# Mutating a minibinder against the N-terminal domain of a tRNA methylthiotransferase

A tryptophan on a target helix is the landmark of this binding site, offering its broad ring to two of the binder's helices. The target is the MTTase N-terminal domain of tRNA-2-methylthio-N(6)-dimethylallyladenosine synthase from Aquifex aeolicus, and its partner is a 93-residue minibinder.

Target sequence: KKFFIKTFGCQMNFNDSERIRGLLKTIGYEQTDNWEEADLIILNTCTIREKPDQKVLSHLGEYKKIKEKNPKALIAVAGCLAQRTGWELVKKAPVIDIMFSSFNMHQLPELINQAQA

Starting design: SIRESIRQFRIYLNFLLPDDEVMDEANRAFDRAANDDDALIDVMEDNLENLSEEERDIFLEFLEEERERARGRMRRLYSKAIRRVRRFMRRNQ

Structures and binding changes alike are computed predictions, not laboratory measurements.

The binder's first helix runs from that tryptophan, target Trp87, across a target strand carrying Met99 and Phe100. Its second helix meets target Gln107, Leu111 and Gln114, while its fourth lies against target Arg84, Trp87 and Lys91. Each candidate is made from the parent, meaning the best design so far, and compared with it. All mutations are in the binder.

## Aspartate 20 to glutamate, isoleucine 58 to valine

Asp20, in the second helix, hydrogen-bonds to target His106 and Gln107. Ile58, in the fourth, rests against target Arg84 and Trp87. Under these mutations, predicted affinity holds steady, and the starting design remains the parent. Glu20 loses the hydrogen bonds but still touches Gln107, and Val58 keeps only Trp87. Both changes preserve chemical character, which may explain the tolerance.

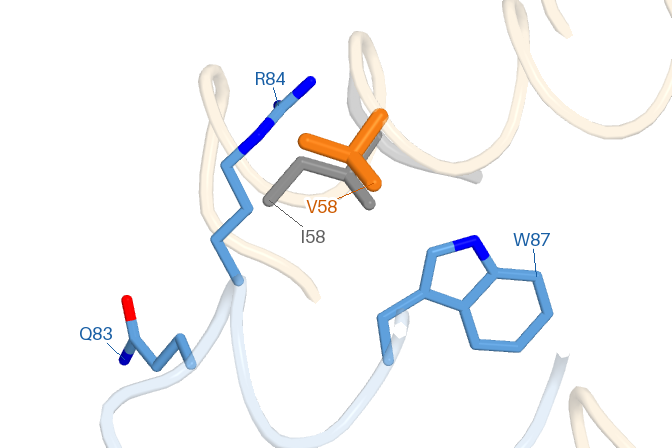
Isoleucine 58 to valine beside target Gln83, Arg84 and Trp87, with the old side chain gray, the new one orange and target residues blue. Each close-up shows one of several predicted models, with close polar atoms joined by dashes; some don't hold up in repeat predictions, and the text doesn't count them.

## Proline 18 to arginine

Pro18, in the loop after the first helix, only grazes target Gln107. In the prediction, arginine here seems highly favorable to binding, and this candidate becomes the parent. Arg18 lies against target Phe103, binder Phe9 reaches target Trp87, and the backbone of binder Phe15 hydrogen-bonds to target Asn104. Binder Asp24 also no longer crowds the like-charged target Glu110. Such scattered changes suggest that removing proline's backbone constraint lets the binder settle better.

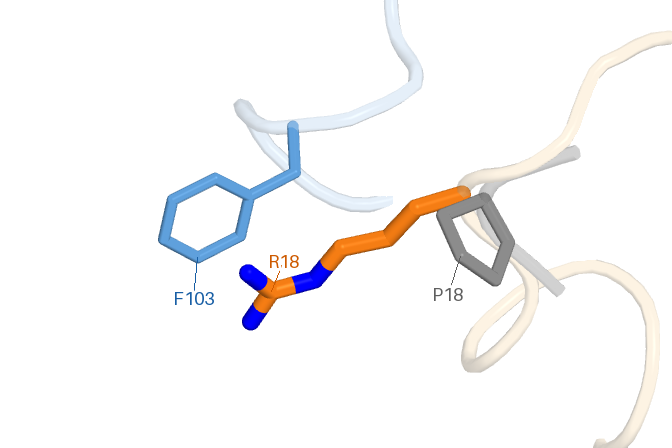
Proline 18 to arginine beside target Phe103.

## Phenylalanine 15 to aspartate, glutamate 65 to aspartate

Phe15, in the first helix, nestles among target Leu81, Met99, Phe100 and Ser101. Glu65, in the fourth, forms a salt bridge with target Lys91. Predicted binding for this pair is far worse than the parent's, and the model finds no reliable placement. Burying a charge in a largely nonpolar pocket is a likely cause, although the shorter Asp65 may contribute.

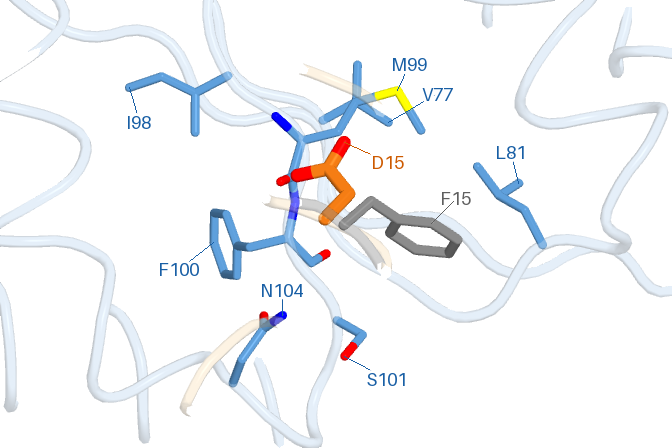
Phenylalanine 15 to aspartate, laid onto the parent's pose, near target Leu81, Met99 and Phe100.

## Glutamine 8 to valine, tyrosine 12 to threonine

In the first helix, Gln8 hydrogen-bonds to the target backbone at Val90. Tyr12 does so at Gln83 and also covers target Gly86 and Trp87. According to the prediction, this variant binds far worse than the parent. Its position is uncertain, but both replacements are short and beta-branched, so they may sacrifice reach and helix stability together.

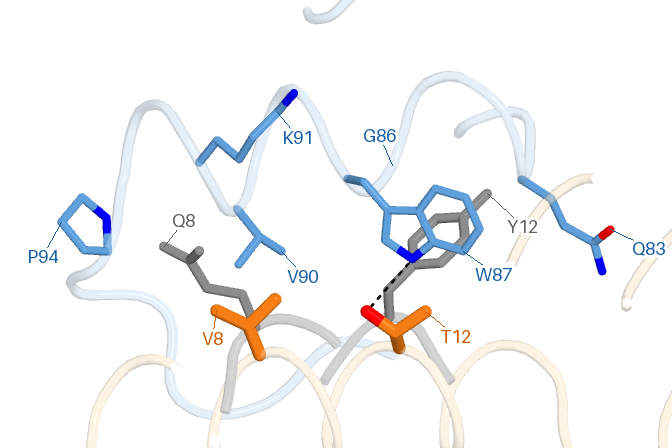
Glutamine 8 to valine and tyrosine 12 to threonine near target Gln83, Trp87 and Val90.

## Leucine 17 to phenylalanine, isoleucine 58 to glutamate

The loop residue Leu17 hydrogen-bonds through its backbone to target Asn104, and Ile58 contacts target Arg84 and Trp87. Under these mutations, predicted affinity falls sharply, leaving no dependable model of the complex. A carboxylate may be a poor cover for the tryptophan, or the new ring may disturb the loop.

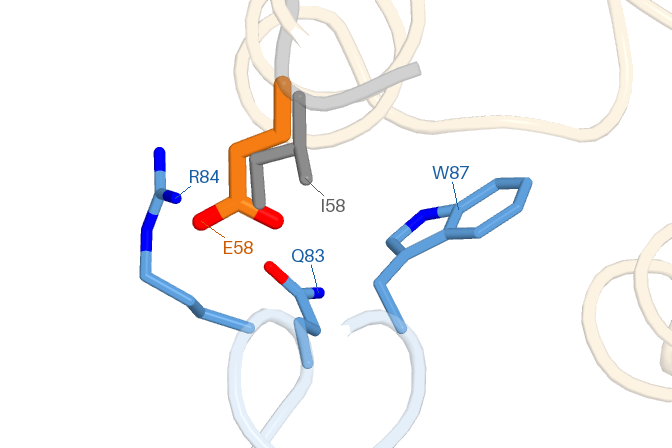
Isoleucine 58 to glutamate, laid onto the parent's pose, near target Gln83, Arg84 and Trp87.

## Arginine 7 to threonine, aspartate 20 to leucine

Arg7, in the first helix, hydrogen-bonds to the target backbone at Pro94 and Ile96 and pairs with target Asp97. Asp20 bonds to target His106 and Gln107. The combination seems strongly unfavorable to modelled binding, and the binder's placement becomes unclear. Threonine has neither arginine's length nor its charge, a plausible cost that cannot be separated from the effect of Leu20.

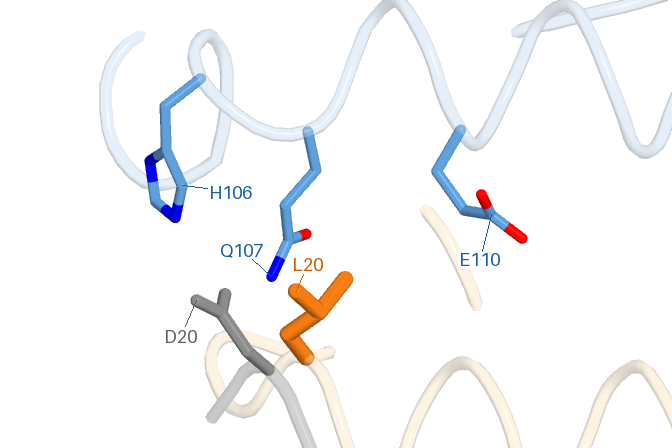
Aspartate 20 to leucine near target His106, Gln107 and Glu110.

## Phenylalanine 15 to isoleucine, phenylalanine 62 to tryptophan

Phe15 fills the pocket by the target strand, while Phe62, in the fourth helix, leans on target Trp87 and Lys91. Expected binding for this candidate is far weaker than the parent's. Trp62 adds a contact with target Val90, but Ile15 retains only target Met99 and Phe100, and binder residues 15 and 17 both lose their backbone bonds to target Asn104. An underfilled pocket may outweigh the extra contact.

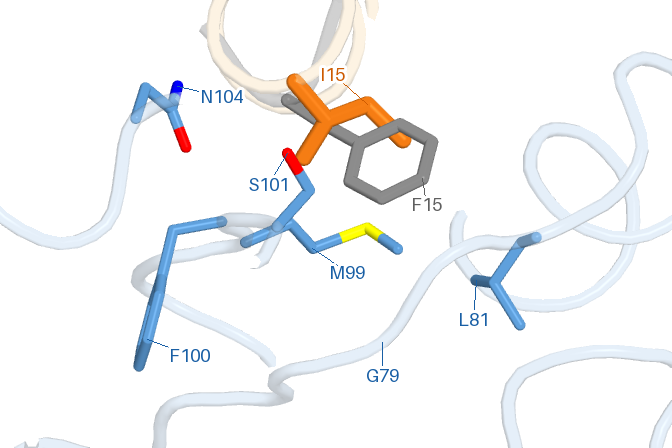
Phenylalanine 15 to isoleucine near target Leu81, Met99, Phe100 and Asn104.

## Glutamate 4 to valine, arginine 18 to aspartate

Glu4, early in the first helix, brushes target Pro94, and Arg18 lies on target Phe103. According to the prediction, this variant binds about as well as the parent, which is retained. Neither new residue holds a steady target contact. This suggests that the earlier gain at position 18 owes more to losing proline than to acquiring arginine.

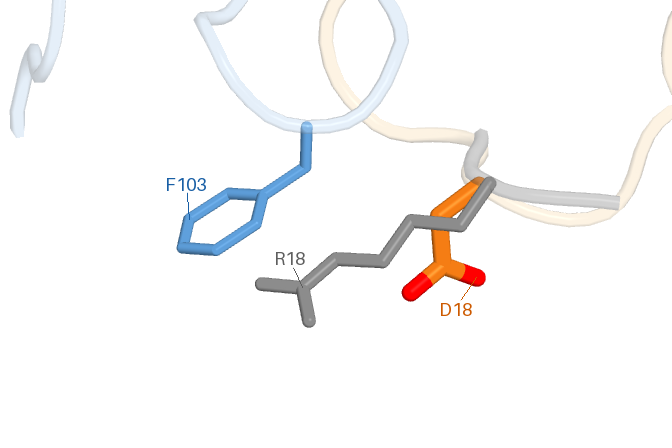
Arginine 18 to aspartate beside target Phe103.

## Asparagine 27 to glutamate

Asn27, in the second helix, touches and hydrogen-bonds to target Gln114. Under this single mutation, computed affinity drops steeply, and no trustworthy arrangement emerges. Glutamate is longer and its side chain cannot donate a hydrogen bond. Its charge may also be unwelcome near target Glu110.

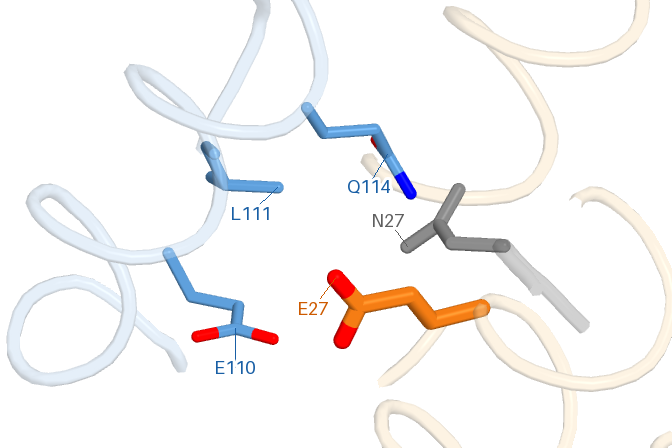
Asparagine 27 to glutamate near target Glu110, Leu111 and Gln114.

## Glutamine 8 to tyrosine, aspartate 20 to threonine

Gln8 sits against target Val90, and Asp20 bonds to target His106 and Gln107. Placed in the parent, these mutations appear very unfavorable to predicted binding. The resulting contacts are too uncertain to read. Tyrosine may crowd the surface around Val90, and threonine may suit the second helix poorly.

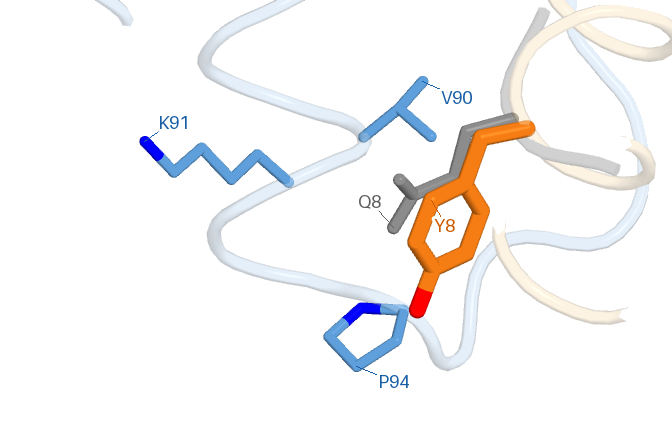
Glutamine 8 to tyrosine near target Val90, Lys91 and Pro94.

## Aspartate 20 to methionine

Here Asp20, the partner of target His106 and Gln107, changes alone. Modelled binding with methionine is weaker than the parent's. Met20 merely skims both residues, and although the backbone of binder Arg18 gains a bond to Gln107, binder Asp24 again approaches target Glu110. The lost bonds may have been holding those two acids apart.

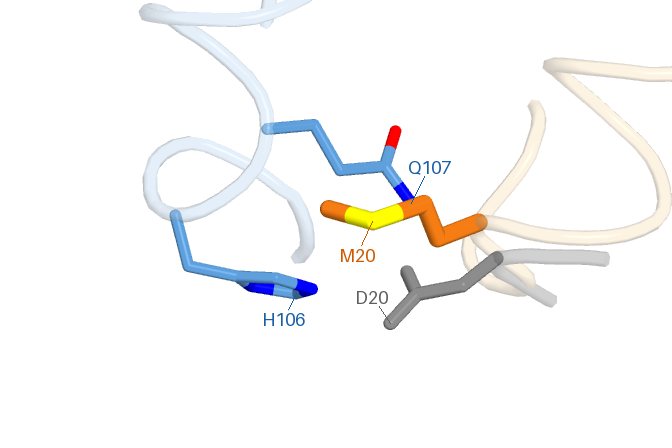
Aspartate 20 to methionine near target His106 and Gln107.

## Aspartate 20 to asparagine

Asparagine keeps the size of Asp20 beside target His106 and Gln107 but removes its charge. The variant is predicted to bind worse than the parent. Asn20 bonds only to Gln107, binder Ile11 loses target Ile96, and binder Asp24 once more nears target Glu110. The same repulsion may therefore lie behind both single mutations.

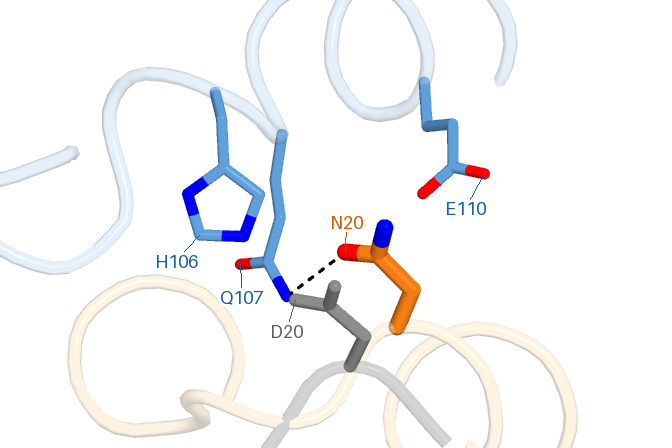
Aspartate 20 to asparagine near target His106, Gln107 and Glu110.

## Tyrosine 12 to isoleucine, glutamate 66 to glutamine

Tyr12 spans target Gln83, Gly86 and Trp87, whereas Glu66, in the fourth helix, hardly reaches target Lys91. Under these mutations, predicted affinity goes far down, with no convincing placement. The tyrosine is the likelier cause, since a flat ring can lie over a glycine in a way that a branched chain cannot.

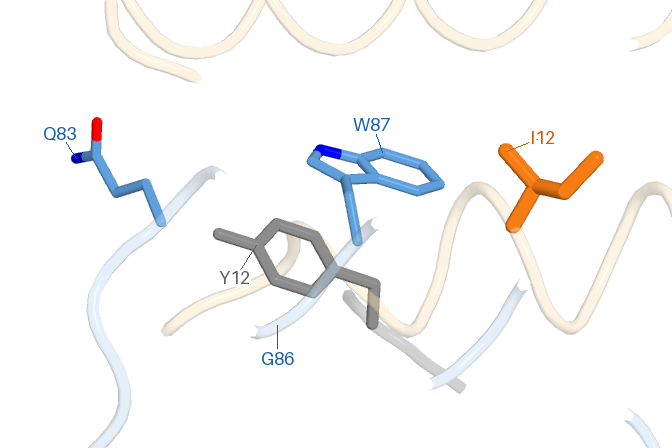
Tyrosine 12 to isoleucine, laid onto the parent's pose, near target Gln83, Gly86 and Trp87.

## Arginine 7 to proline, aspartate 20 to glutamate

Arg7 grips the target loop at Pro94, Ile96 and Asp97, and Asp20 engages target His106 and Gln107. This pair seems severely unfavorable to computed binding, and the geometry is unresolved. Because Glu20 is tolerated in the first candidate, suspicion falls on proline, which removes arginine's bonding groups and tends to break helices.

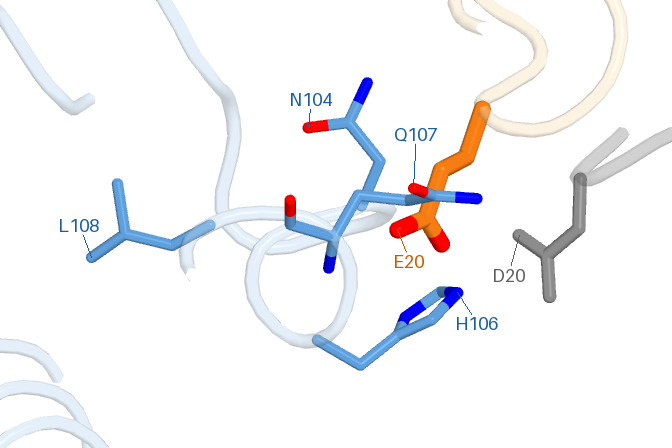
Aspartate 20 to glutamate, laid onto the parent's pose, near target Asn104, His106 and Gln107.

## Asparagine 14 to isoleucine, serine 52 to histidine

Asn14, in the first helix, touches target Leu111 and bonds through its backbone to target Asn104. The loop residue Ser52 grazes target Gln83. Predicted binding for this candidate is much poorer than the parent's. No reliable contacts are available to explain the loss, though either bulkier residue might crowd the interface.

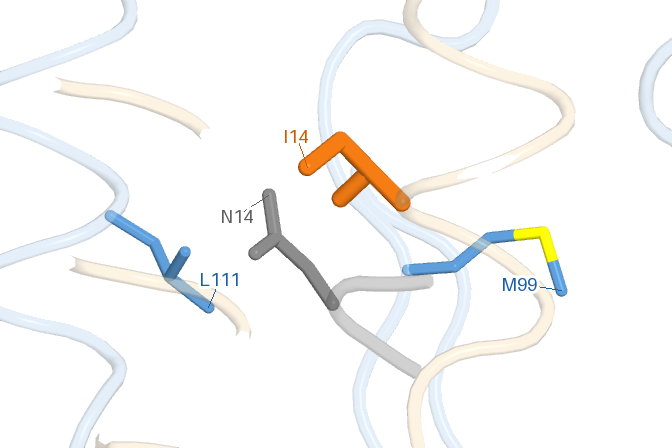
Asparagine 14 to isoleucine, laid onto the parent's pose, near target Met99 and Leu111.

## Phenylalanine 9 to isoleucine, glutamate 55 to tyrosine

Phe9, in the first helix, contacts target Trp87, and Glu55, in the fourth, hydrogen-bonds to target Gln83. According to the prediction, the variant binds far worse than the parent and cannot be positioned with confidence. Both mutations alter the tryptophan's surroundings, so either may spoil the fit there.

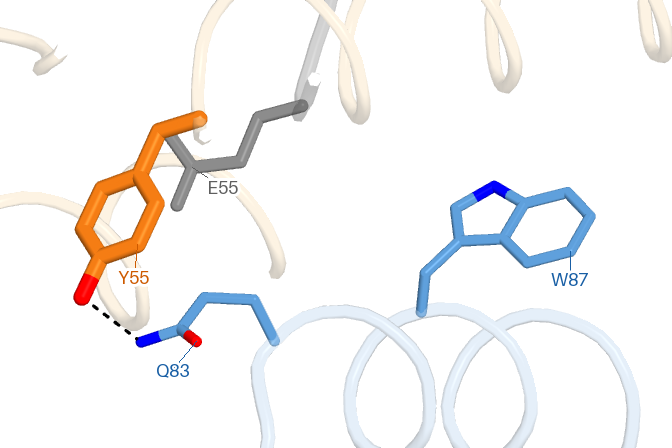
Glutamate 55 to tyrosine near target Gln83 and Trp87.

## Tyrosine 12 to phenylalanine, asparagine 27 to glutamate

Tyr12 offers its hydroxyl to the backbone of target Gln83, and Asn27 bonds to target Gln114. Under these mutations, expected affinity falls greatly, and the binding mode is uncertain. Glu27 causes a large loss by itself, so this candidate says little about whether the hydroxyl matters.

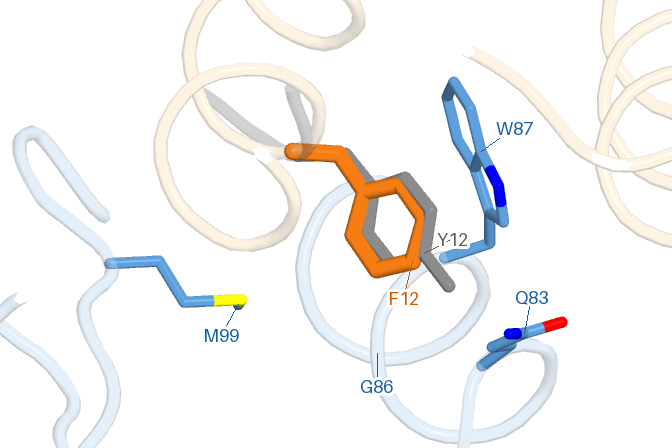
Tyrosine 12 to phenylalanine near target Gln83, Gly86 and Trp87.

## Phenylalanine 15 to tyrosine, aspartate 24 to arginine

Phe15 sits among target Leu81, Met99, Phe100 and Ser101, while Asp24, in the second helix, lightly touches target Gln107 and Glu110. Together the mutations seem favorable to predicted binding, and the candidate becomes the parent.

Tyr15 keeps the ring's contacts and adds hydrogen bonds to the target backbone at Gly79 and Leu81, plus a backbone-to-backbone bond with target Met99. Arg24 only brushes Gln107, but it replaces a negative charge near Glu110. Satisfying the pocket's polar groups and improving the charge balance could each contribute.

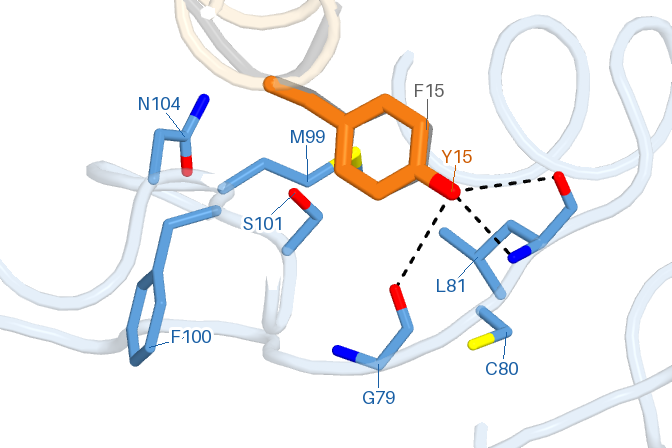
Phenylalanine 15 to tyrosine near target Gly79, Leu81, Met99 and Phe100.

## Leucine 16 to lysine, aspartate 20 to glycine

Leu16, ending the first helix, scarcely meets target Asn104, and Asp20 still bonds to target His106 and Gln107. According to the prediction, this variant binds better than the parent, which it replaces.

Lys16 and Gly20 make only glancing contacts, which do not explain the gain. Elsewhere, binder Ile11 reaches target Val90, binder Ser52 and Glu55 gain hydrogen bonds to target Gln83 and Trp87 respectively, and binder Tyr15 loses its packing against target Leu81. Perhaps Asp20 becomes dispensable once position 24 is no longer acidic, or perhaps Lys16 offsets its loss.

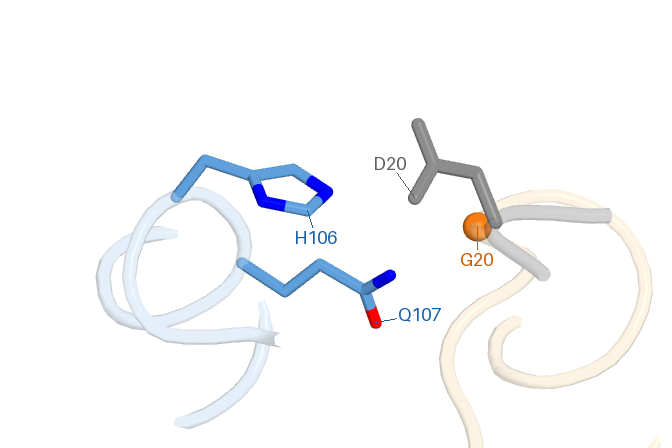
Aspartate 20 to glycine near target His106 and Gln107.

## What this target wants from a binder

The best design is this last candidate, which differs from the start by Tyr15, Lys16, Arg18, Gly20 and Arg24. It is predicted to bind far better than the starting design, with a confidently modelled interface.

Final design: SIRESIRQFRIYLNYKLRDGEVMREANRAFDRAANDDDALIDVMEDNLENLSEEERDIFLEFLEEERERARGRMRRLYSKAIRRVRRFMRRNQ

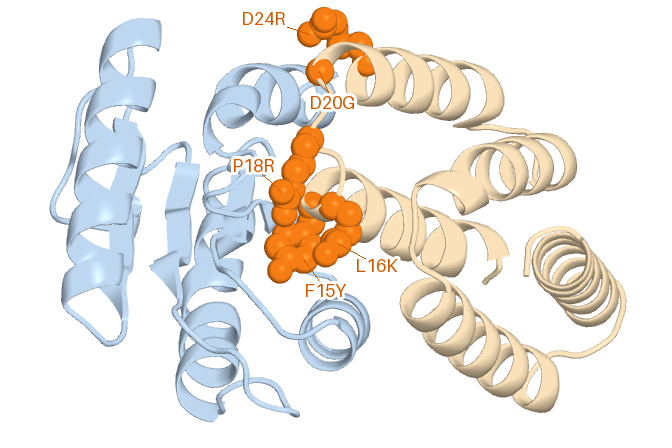
The final complex, with the target pale blue, the binder pale orange and side chains that differ from the start as orange spheres.

The predictions favor a nonpolar, largely aromatic cradle for target Trp87, built from binder Phe9, Tyr12, Ile58, Phe59 and Phe62. Along the target strand, binder Ile11 covers Met99, and position 15 does best with an aromatic ring, here a tyrosine that also bonds to the backbone of target Leu81.

Polar contacts frame this core. Binder Arg7 holds the target loop at Asp97, binder Asn27 and Glu55 bond to target Gln114 and Gln83, and binder Glu61, Glu65 and Glu66 complement target Arg84 and Lys91. The backbone of binder residues 14, 15 and 17 engages target Asn104, and the adjoining loop fares better without proline at 18. Binder Arg24 ends up against target Glu110. Position 20 appears to depend on context, since aspartate outranks methionine and asparagine alongside Asp24, yet the best design carries glycine.

The predictions disfavor glutamate at binder position 27 and, less directly, other acids close to target Glu110. They also argue against replacing the rings at 12 and 15 with smaller side chains, removing Arg7, or putting a charge at 58, although these cautions rest on paired mutations and are less certain.